# Designing a minibinder against FliT

The target is the flagellar protein FliT from Gammaproteobacteria: MDRLRRNQFNKIICLSKEMLDRAGELEWEKVALLEVSRKQLVMRCFSRPTTEHDSEEVAGMIKEILDLNQQVSELGKQSQEQLGTEIHAHNRGRAATSAYLSHTR

The starting design is an 81-residue minibinder: MSDEEFREKWEKALKLADEEYDRFMEIIKEEDDDDDDDDDDDDDDDDEEEKEEEKDVLVYLKLSQKNTQLLILFLALIEKE

In silico complex, binder last:
Amino acid sequence: MDRLRRNQFNKIICLSKEMLDRAGELEWEKVALLEVSRKQLVMRCFSRPTTEHDSEEVAGMIKEILDLNQQVSELGKQSQEQLGTEIHAHNRGRAATSAYLSHTR
Amino acid sequence: MSDEEFREKWEKALKLADEEYDRFMEIIKEEDDDDDDDDDDDDDDDDEEEKEEEKDVLVYLKLSQKNTQLLILFLALIEKE
């Protein structure tokens, strides 16, 4: 594998790991910005076809990136479900909380 | 697969990903319009704050899905045969 392409892959993996950290902290705006940067790097890295000699190594690196993508995507789905639940619970919770607080004496 | 066929498929995958990304960015830019489907008579500013956080997650999910599809296409091209 070309040293330039290897460095590009390493940066893509580093960005993917940072995206996982930011997603774990619910900083989705930063995750989206990192994705934009990562996409540009992916486009540059893959602008040239992979040679047959490098194919197994590149495939291994792609599989690692896909695994990280899946982990971040799962956190996003959980956050989206939690936001949907919180919106519904927020509306019901305010009514129930108000009734409860009226009786807490 | 010949080198020329592989390169052509590779470039098509890159072009498709770039076009889908641009289309997605256009959708985000125009997203302030609601559907006229009015099952719900909601008129509150609190909803907008939570809707904004939901948009950030949705933006990432769609971007991540497109990147994942692109990488799967590259992987399939590399592992062909």
């Amino acid at each position: 594998m070309d040293r330039l392409r290897r460095n590009q892959f390493n940066k893509i993996i580093c960005l993917s790991k940072e995206m996982l950290d930011r997603a774990g902290e619910l900083e989705w705006e930063k995750v989206a910005l990192l994705e934009v940067s990562r996409k540009q790097l992916v486009m540059r890295c893959f602008s040239r076809p992979t040679t047959e000699h490098d194919s197994e190594e590149v495939a291994g690196m792609i599989k690692e990136i896909l695994d990280l993508n899946q982990q971040v995507s799962e956190l996003g789905k959980q956050s989206q479900e939690q936001l949907g639940t919180e919106i519904h619970a927020h509306n019901r919770g305010r009514a129930a909380t108000s009734a409860y607080l009226s009786h807490t004496r | 697969m010949s080198d020329e066929e592989f390169r052509e498929k590779w470039e098509k995958a890159l072009k498709l990903a770039d076009e889908e990304y641009d289309r997605f960015m256009e959708i985000i830019k125009e997203e302030d319009d609601d559907d006229d489907d009015d099952d719900d008579d909601d008129d509150d500013d609190d909803d907008e704050e939570e809707k904004e956080e939901e948009k950030d997650v949705l933006v990432y999910l769609k971007l991540s899905q497109k990147n994942t599809q692109l990488l799967i296409l590259f992987l399939a091209l590399i592992e062909k045969e």

The site is mostly helical and mixes greasy target side chains, such as Trp28, Phe46 and Leu66, with charged ones, such as Glu35 and Lys39. The binder's first helix lies along the target from Val36 to Pro49, and its second runs from Ile87, past Trp28, to Ser55. All structures and outcomes here come from computer predictions of the interface, and none has been confirmed by experiment. Each variant is compared with the parent, the best design up to that point.

1. What happens when E54R and V57E are made together in the binder's second helix? Predicted binding is reduced. In the parent, Glu54 rests on target Leu83 and Val57 on target Trp28 and Gly76. The variant cannot be placed reliably. A charge may be unwelcome against Trp28, but the effects of the two changes cannot be separated.

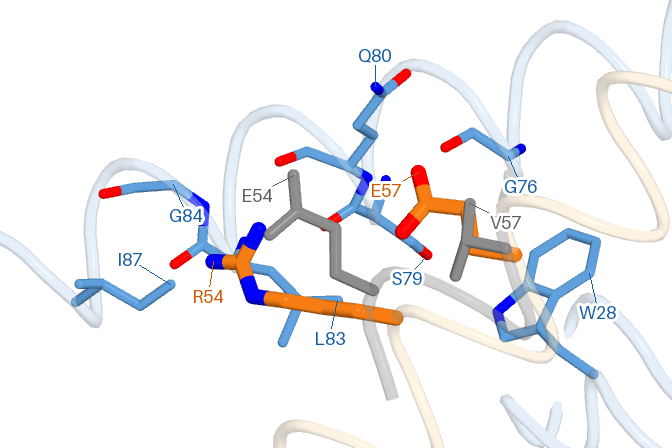
E54R and V57E, overlaid on the parent's pose near target Trp28, Gly76 and Leu83, with old side chains gray, new ones orange and target residues blue. In every panel, a dashed line is a polar contact in that particular model; some don't hold up in repeat predictions, and the text doesn't count them.

2. How does Y21W, a larger ring in the first helix, fare? Predicted binding is improved. Tryptophan keeps the tyrosine's contacts with target Val36 and Lys39 and also reaches Glu35. Its broader face probably covers more of this helix, outweighing a lost backbone hydrogen bond from binder Ala17 to target Lys39. This variant becomes the parent.

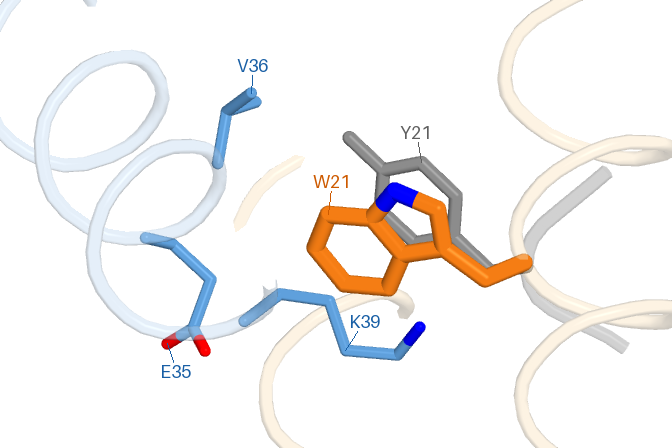
Y21W beside target Glu35, Val36 and Lys39.

3. What about M25Q, one turn farther along? It is predicted to diminish binding greatly. Binder Met25 has no lasting contact with the target, and the variant finds no dependable pose, so contacts offer no explanation. Methionine may help hold the binder's own helices together.

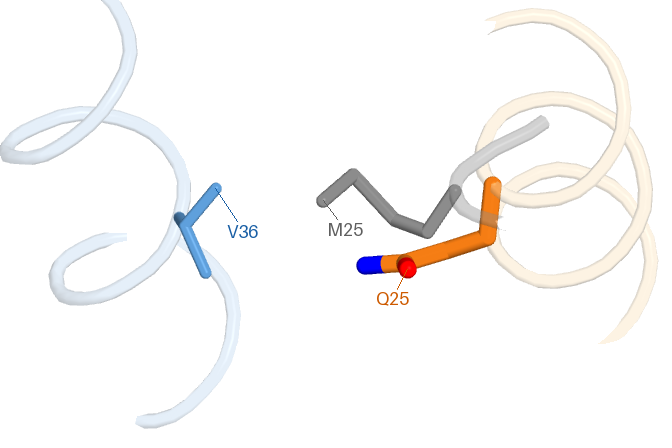
M25Q with target Val36.

4. Can the second helix take L75N? Predicted binding is sharply reduced. Binder Leu75 lies against target Ala59 and Lys63, whose long stem is hydrocarbon. With asparagine, the binder's position becomes uncertain. A short, polar amide is probably a poor cover for that surface.

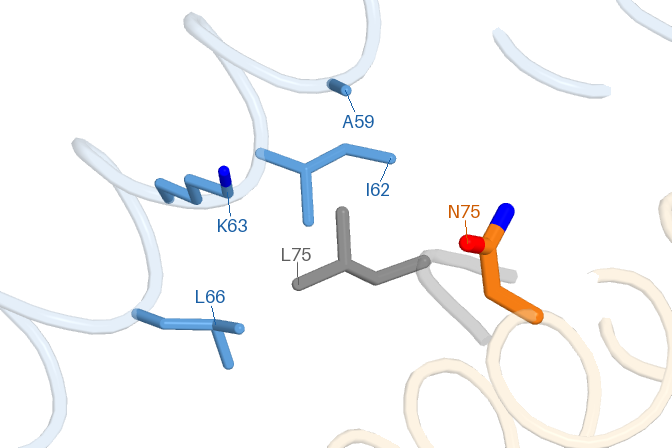
L75N, superimposed on the parent's pose, with target Ala59, Ile62, Lys63 and Leu66.

5. What does I78K do near the end of that helix? It is predicted to diminish binding severely. Binder Ile78 nestles among target Thr50, Ser55, Val58 and Ala59, and the lysine variant has no convincing pose. These small, uncharged neighbors offer no counter-charge, which may make lysine costly to bury.

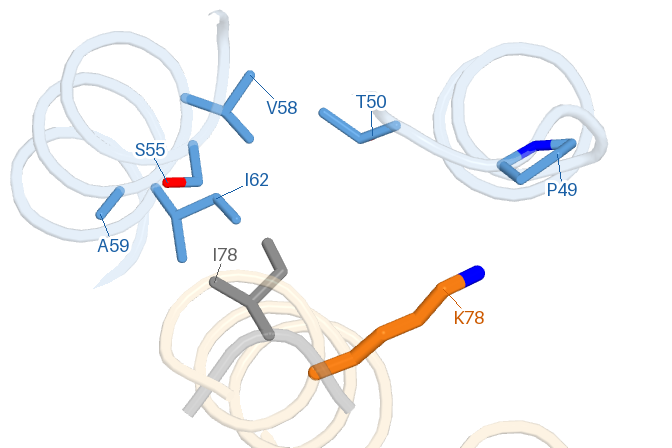
I78K with target Thr50, Ser55, Val58 and Ala59.

6. And L61F, which exchanges one hydrophobic side chain for another? Predicted binding is greatly reduced. Binder Leu61 fits against target Ser73, Gly76 and Gln80, while the variant cannot be placed with confidence. Glycine lets helices approach closely, so a rigid ring may be too bulky here.

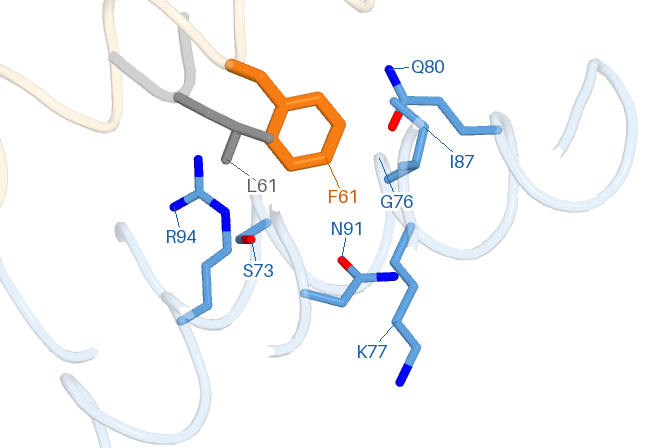
L61F with target Ser73, Gly76, Lys77 and Gln80.

7. What follows from Y60F, which removes just a hydroxyl? It is predicted to boost binding. Both rings touch target Met19, Trp28, Val31, Glu35 and Val72, so no new contact explains the gain. The pocket is largely nonpolar, and phenylalanine plausibly avoids the cost of burying a polar group. The change is carried forward.

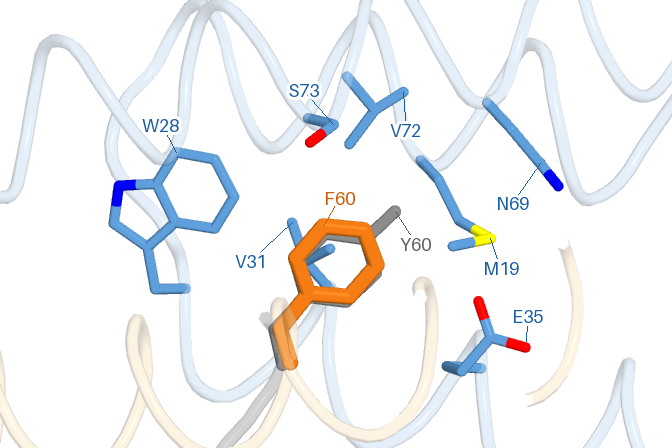
Y60F among target Met19, Trp28, Val31, Glu35 and Val72.

8. Does L58Q, in the same helix, make a difference? Predicted binding is essentially unchanged. Leucine and glutamine both only graze target Gln80, suggesting a tolerant edge position. Elsewhere, binder Asp18 loses its salt bridge to target Lys39 and binder Asp3 nears the like-charged target Glu52, with little net effect. The parent stays.

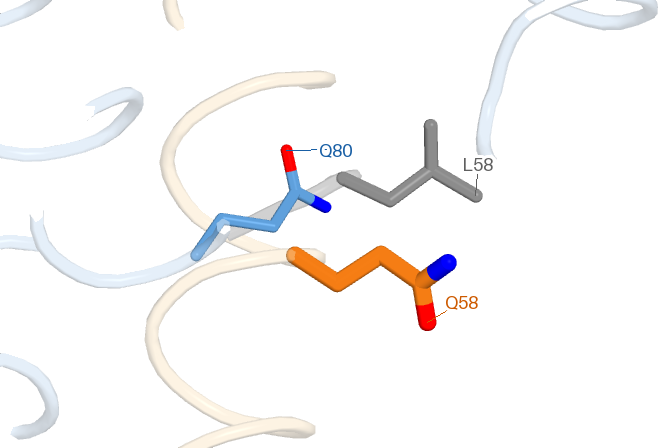
L58Q next to target Gln80.

9. What if W21D puts an acid in the first helix? Predicted binding is reduced. Aspartate forms a salt bridge with target Lys39 but gives up the ring's packing on Glu35, Val36 and Lys39. Binder Asp18 also loses its own bridge to that lysine. One ion pair thus appears to replace another while useful packing disappears.

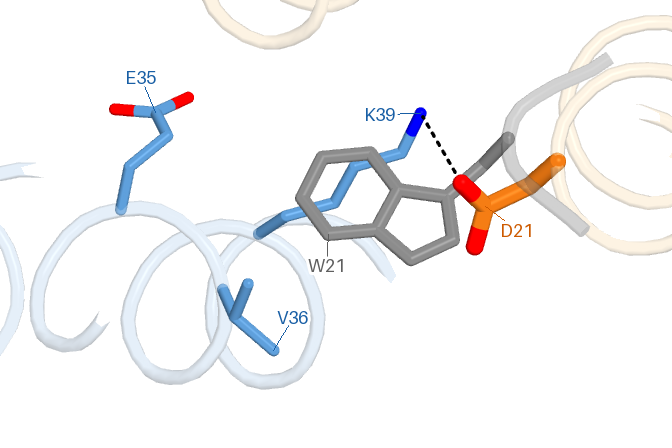
W21D with target Glu35, Val36 and Lys39.

10. How do W10H and D18Q act together in that helix? They are predicted to diminish binding greatly. Histidine keeps the hydrogen bond to the backbone of target Phe46 and still touches Phe46 and Pro49, but it misses Arg48 and Thr50, which tryptophan reaches. Glutamine stays on target Met43 but loses the salt bridge to Lys39. Either loss, or both, could be responsible.

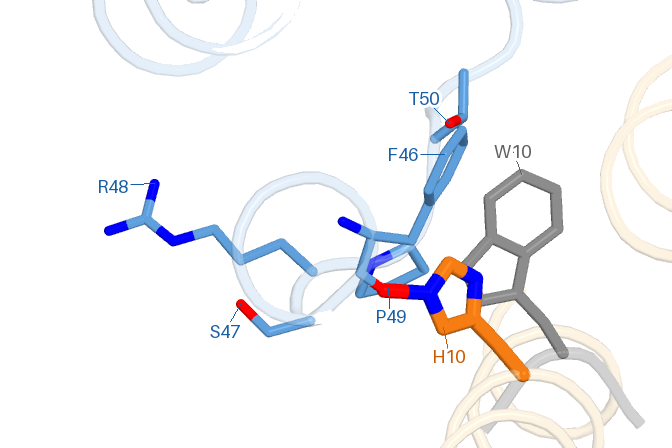
W10H beside target Phe46, Arg48, Pro49 and Thr50.

11. What comes of E54Q, which neutralizes a charge in the second helix? Predicted binding is about the same. The parent's glutamate only brushes target Leu83 and Ile87, and glutamine brushes Leu83. Neither polar side chain engages these greasy residues well, and removing the charge seems to matter little. The parent is retained.

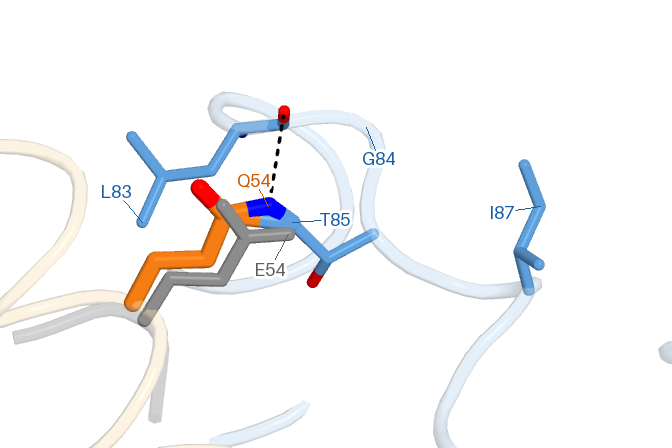
E54Q near target Leu83 and Ile87.

12. What of D44N, in the binder's acidic loop? Predicted binding is effectively unchanged. Aspartate has only a glancing contact with target Arg94, and asparagine has no persistent partner. There is apparently little to lose here, and the change is not kept.

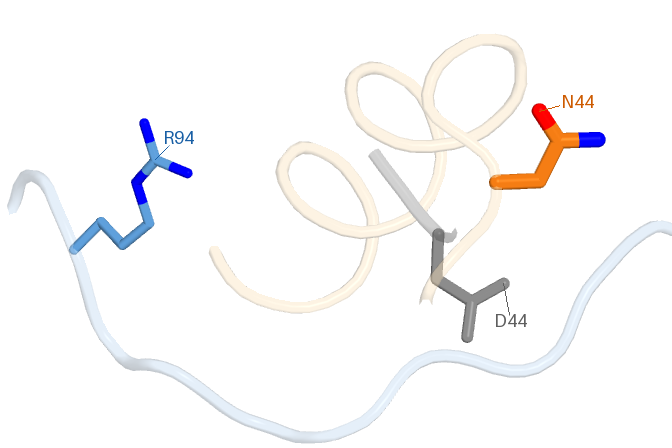
D44N with target Arg94.

13. What do S64H and N67I do in the middle of the second helix? Predicted binding is greatly improved. Ser64 hardly reaches target Glu35 and Asn69. Histidine hydrogen-bonds to target Glu35, Arg38 and the Asn69 backbone, and presses against Asn69, Val72 and Ser73. Ile67 trades asparagine's hydrogen bond to target Glu35 for packing on Lys39. A ring that both donates and accepts hydrogen bonds suits this polar patch, as isoleucine suits a lysine's stem, but neither change can be credited alone. Both enter the parent.

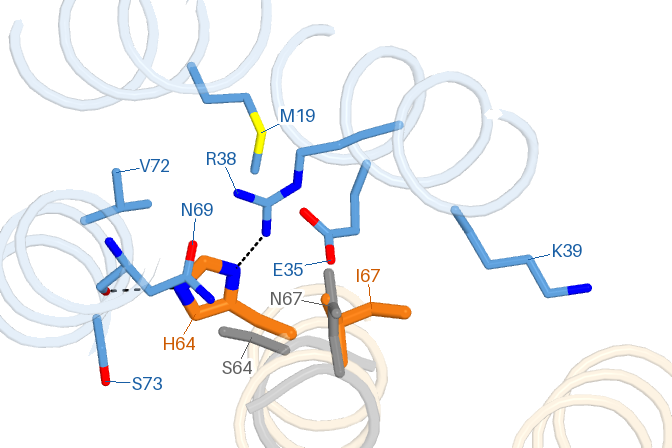
S64H and N67I with target Glu35, Arg38, Lys39, Asn69, Val72 and Ser73.

14. How does I78V, one carbon smaller, compare? Predicted binding is reduced. Valine still meets target Ser55 and Ala59 but loses Thr50 and Val58, and contacts gained elsewhere do not compensate. Together with the lysine variant, this suggests that the hollow needs both nonpolar character and enough reach.

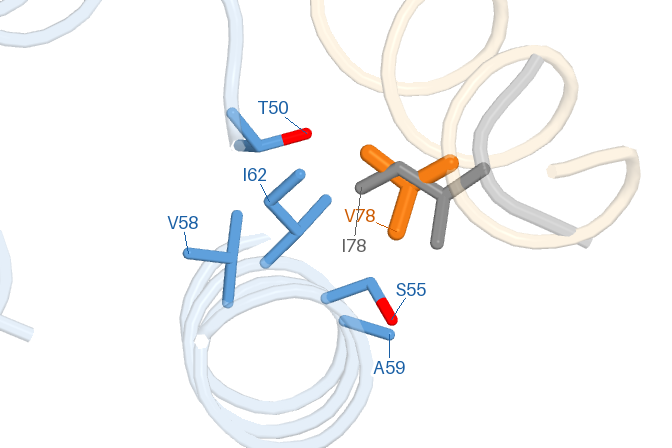
I78V with target Thr50, Ser55, Val58 and Ala59.

15. What does W21Q, a neutral amide in the first helix, bring? It is predicted to diminish binding sharply. Glutamine touches target Val36 and hydrogen-bonds to Lys39, but loses Glu35. Farther away, binder Phe6 and Arg7 leave target Pro49, and binder Trp10 loses its hydrogen bond to target Phe46. The helix seems to shift. As with aspartate, a polar bond does not appear to make up for the ring.

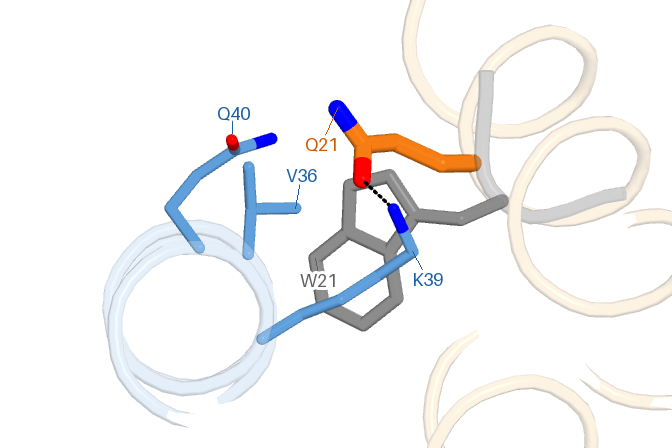
W21Q with target Val36, Lys39 and Gln40, the old binder overlaid on the new pose.

16. What is the effect of E54L in the second helix? Predicted binding is improved. Glutamate in this parent touches only target Leu83, whereas leucine lies across Gln80, Leu83 and Ile87. Nearby, binder Asp47 gains a salt bridge to target Arg94, and binder Glu50 a hydrogen bond to target His90. Since glutamine makes no real difference here, the gain probably comes from nonpolar packing more than from losing the charge. The change is kept.

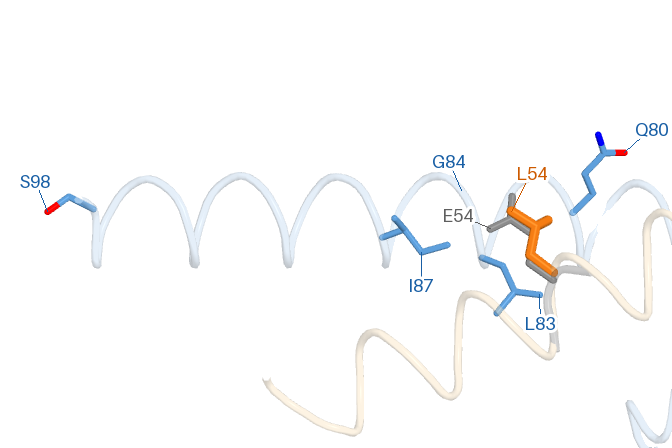
E54L with target Gln80, Leu83 and Ile87.

The best design carries Y21W, E54L, Y60F, S64H and N67I. Its interface is modelled with confidence, and its predicted binding is greatly improved over the start.

Its sequence is: MSDEEFREKWEKALKLADEEWDRFMEIIKEEDDDDDDDDDDDDDDDDEEEKEELKDVLVFLKLHQKITQLLILFLALIEKE

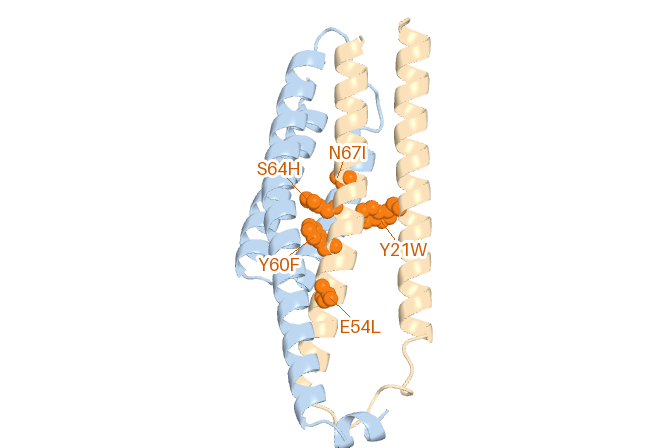
The whole final complex, with the target pale blue, the binder pale orange and the side chains that differ from the start as orange spheres.

What, then, does FliT want from a binder? The predictions favor closely fitted nonpolar side chains along the second helix: Leu54 on target Leu83 and Ile87, Phe60 in the pocket by target Met19 and Trp28, Leu61 against target Gly76, Leu75 on target Ala59 and Ile78 against target Val58. Binder Leu71 and Phe74 also cover target Phe46, though neither is varied. In the middle, the favored pair is His64, bonding to target Glu35 and Arg38, with Ile67 on target Lys39.

On the first helix, the predictions favor a broad ring at position 21, over target Val36 and Lys39. They also favor keeping Met25, and keeping Trp10 and Asp18, which are tested only together. Binder positions 44 and 58 tolerate the neutral amides tried. The changes to avoid are small polar side chains at 21 or 75, glutamine at 25, a hydroxyl on the ring at 60, a bulky ring at 61, a charged or shorter side chain at 78, and Arg54 combined with Glu57.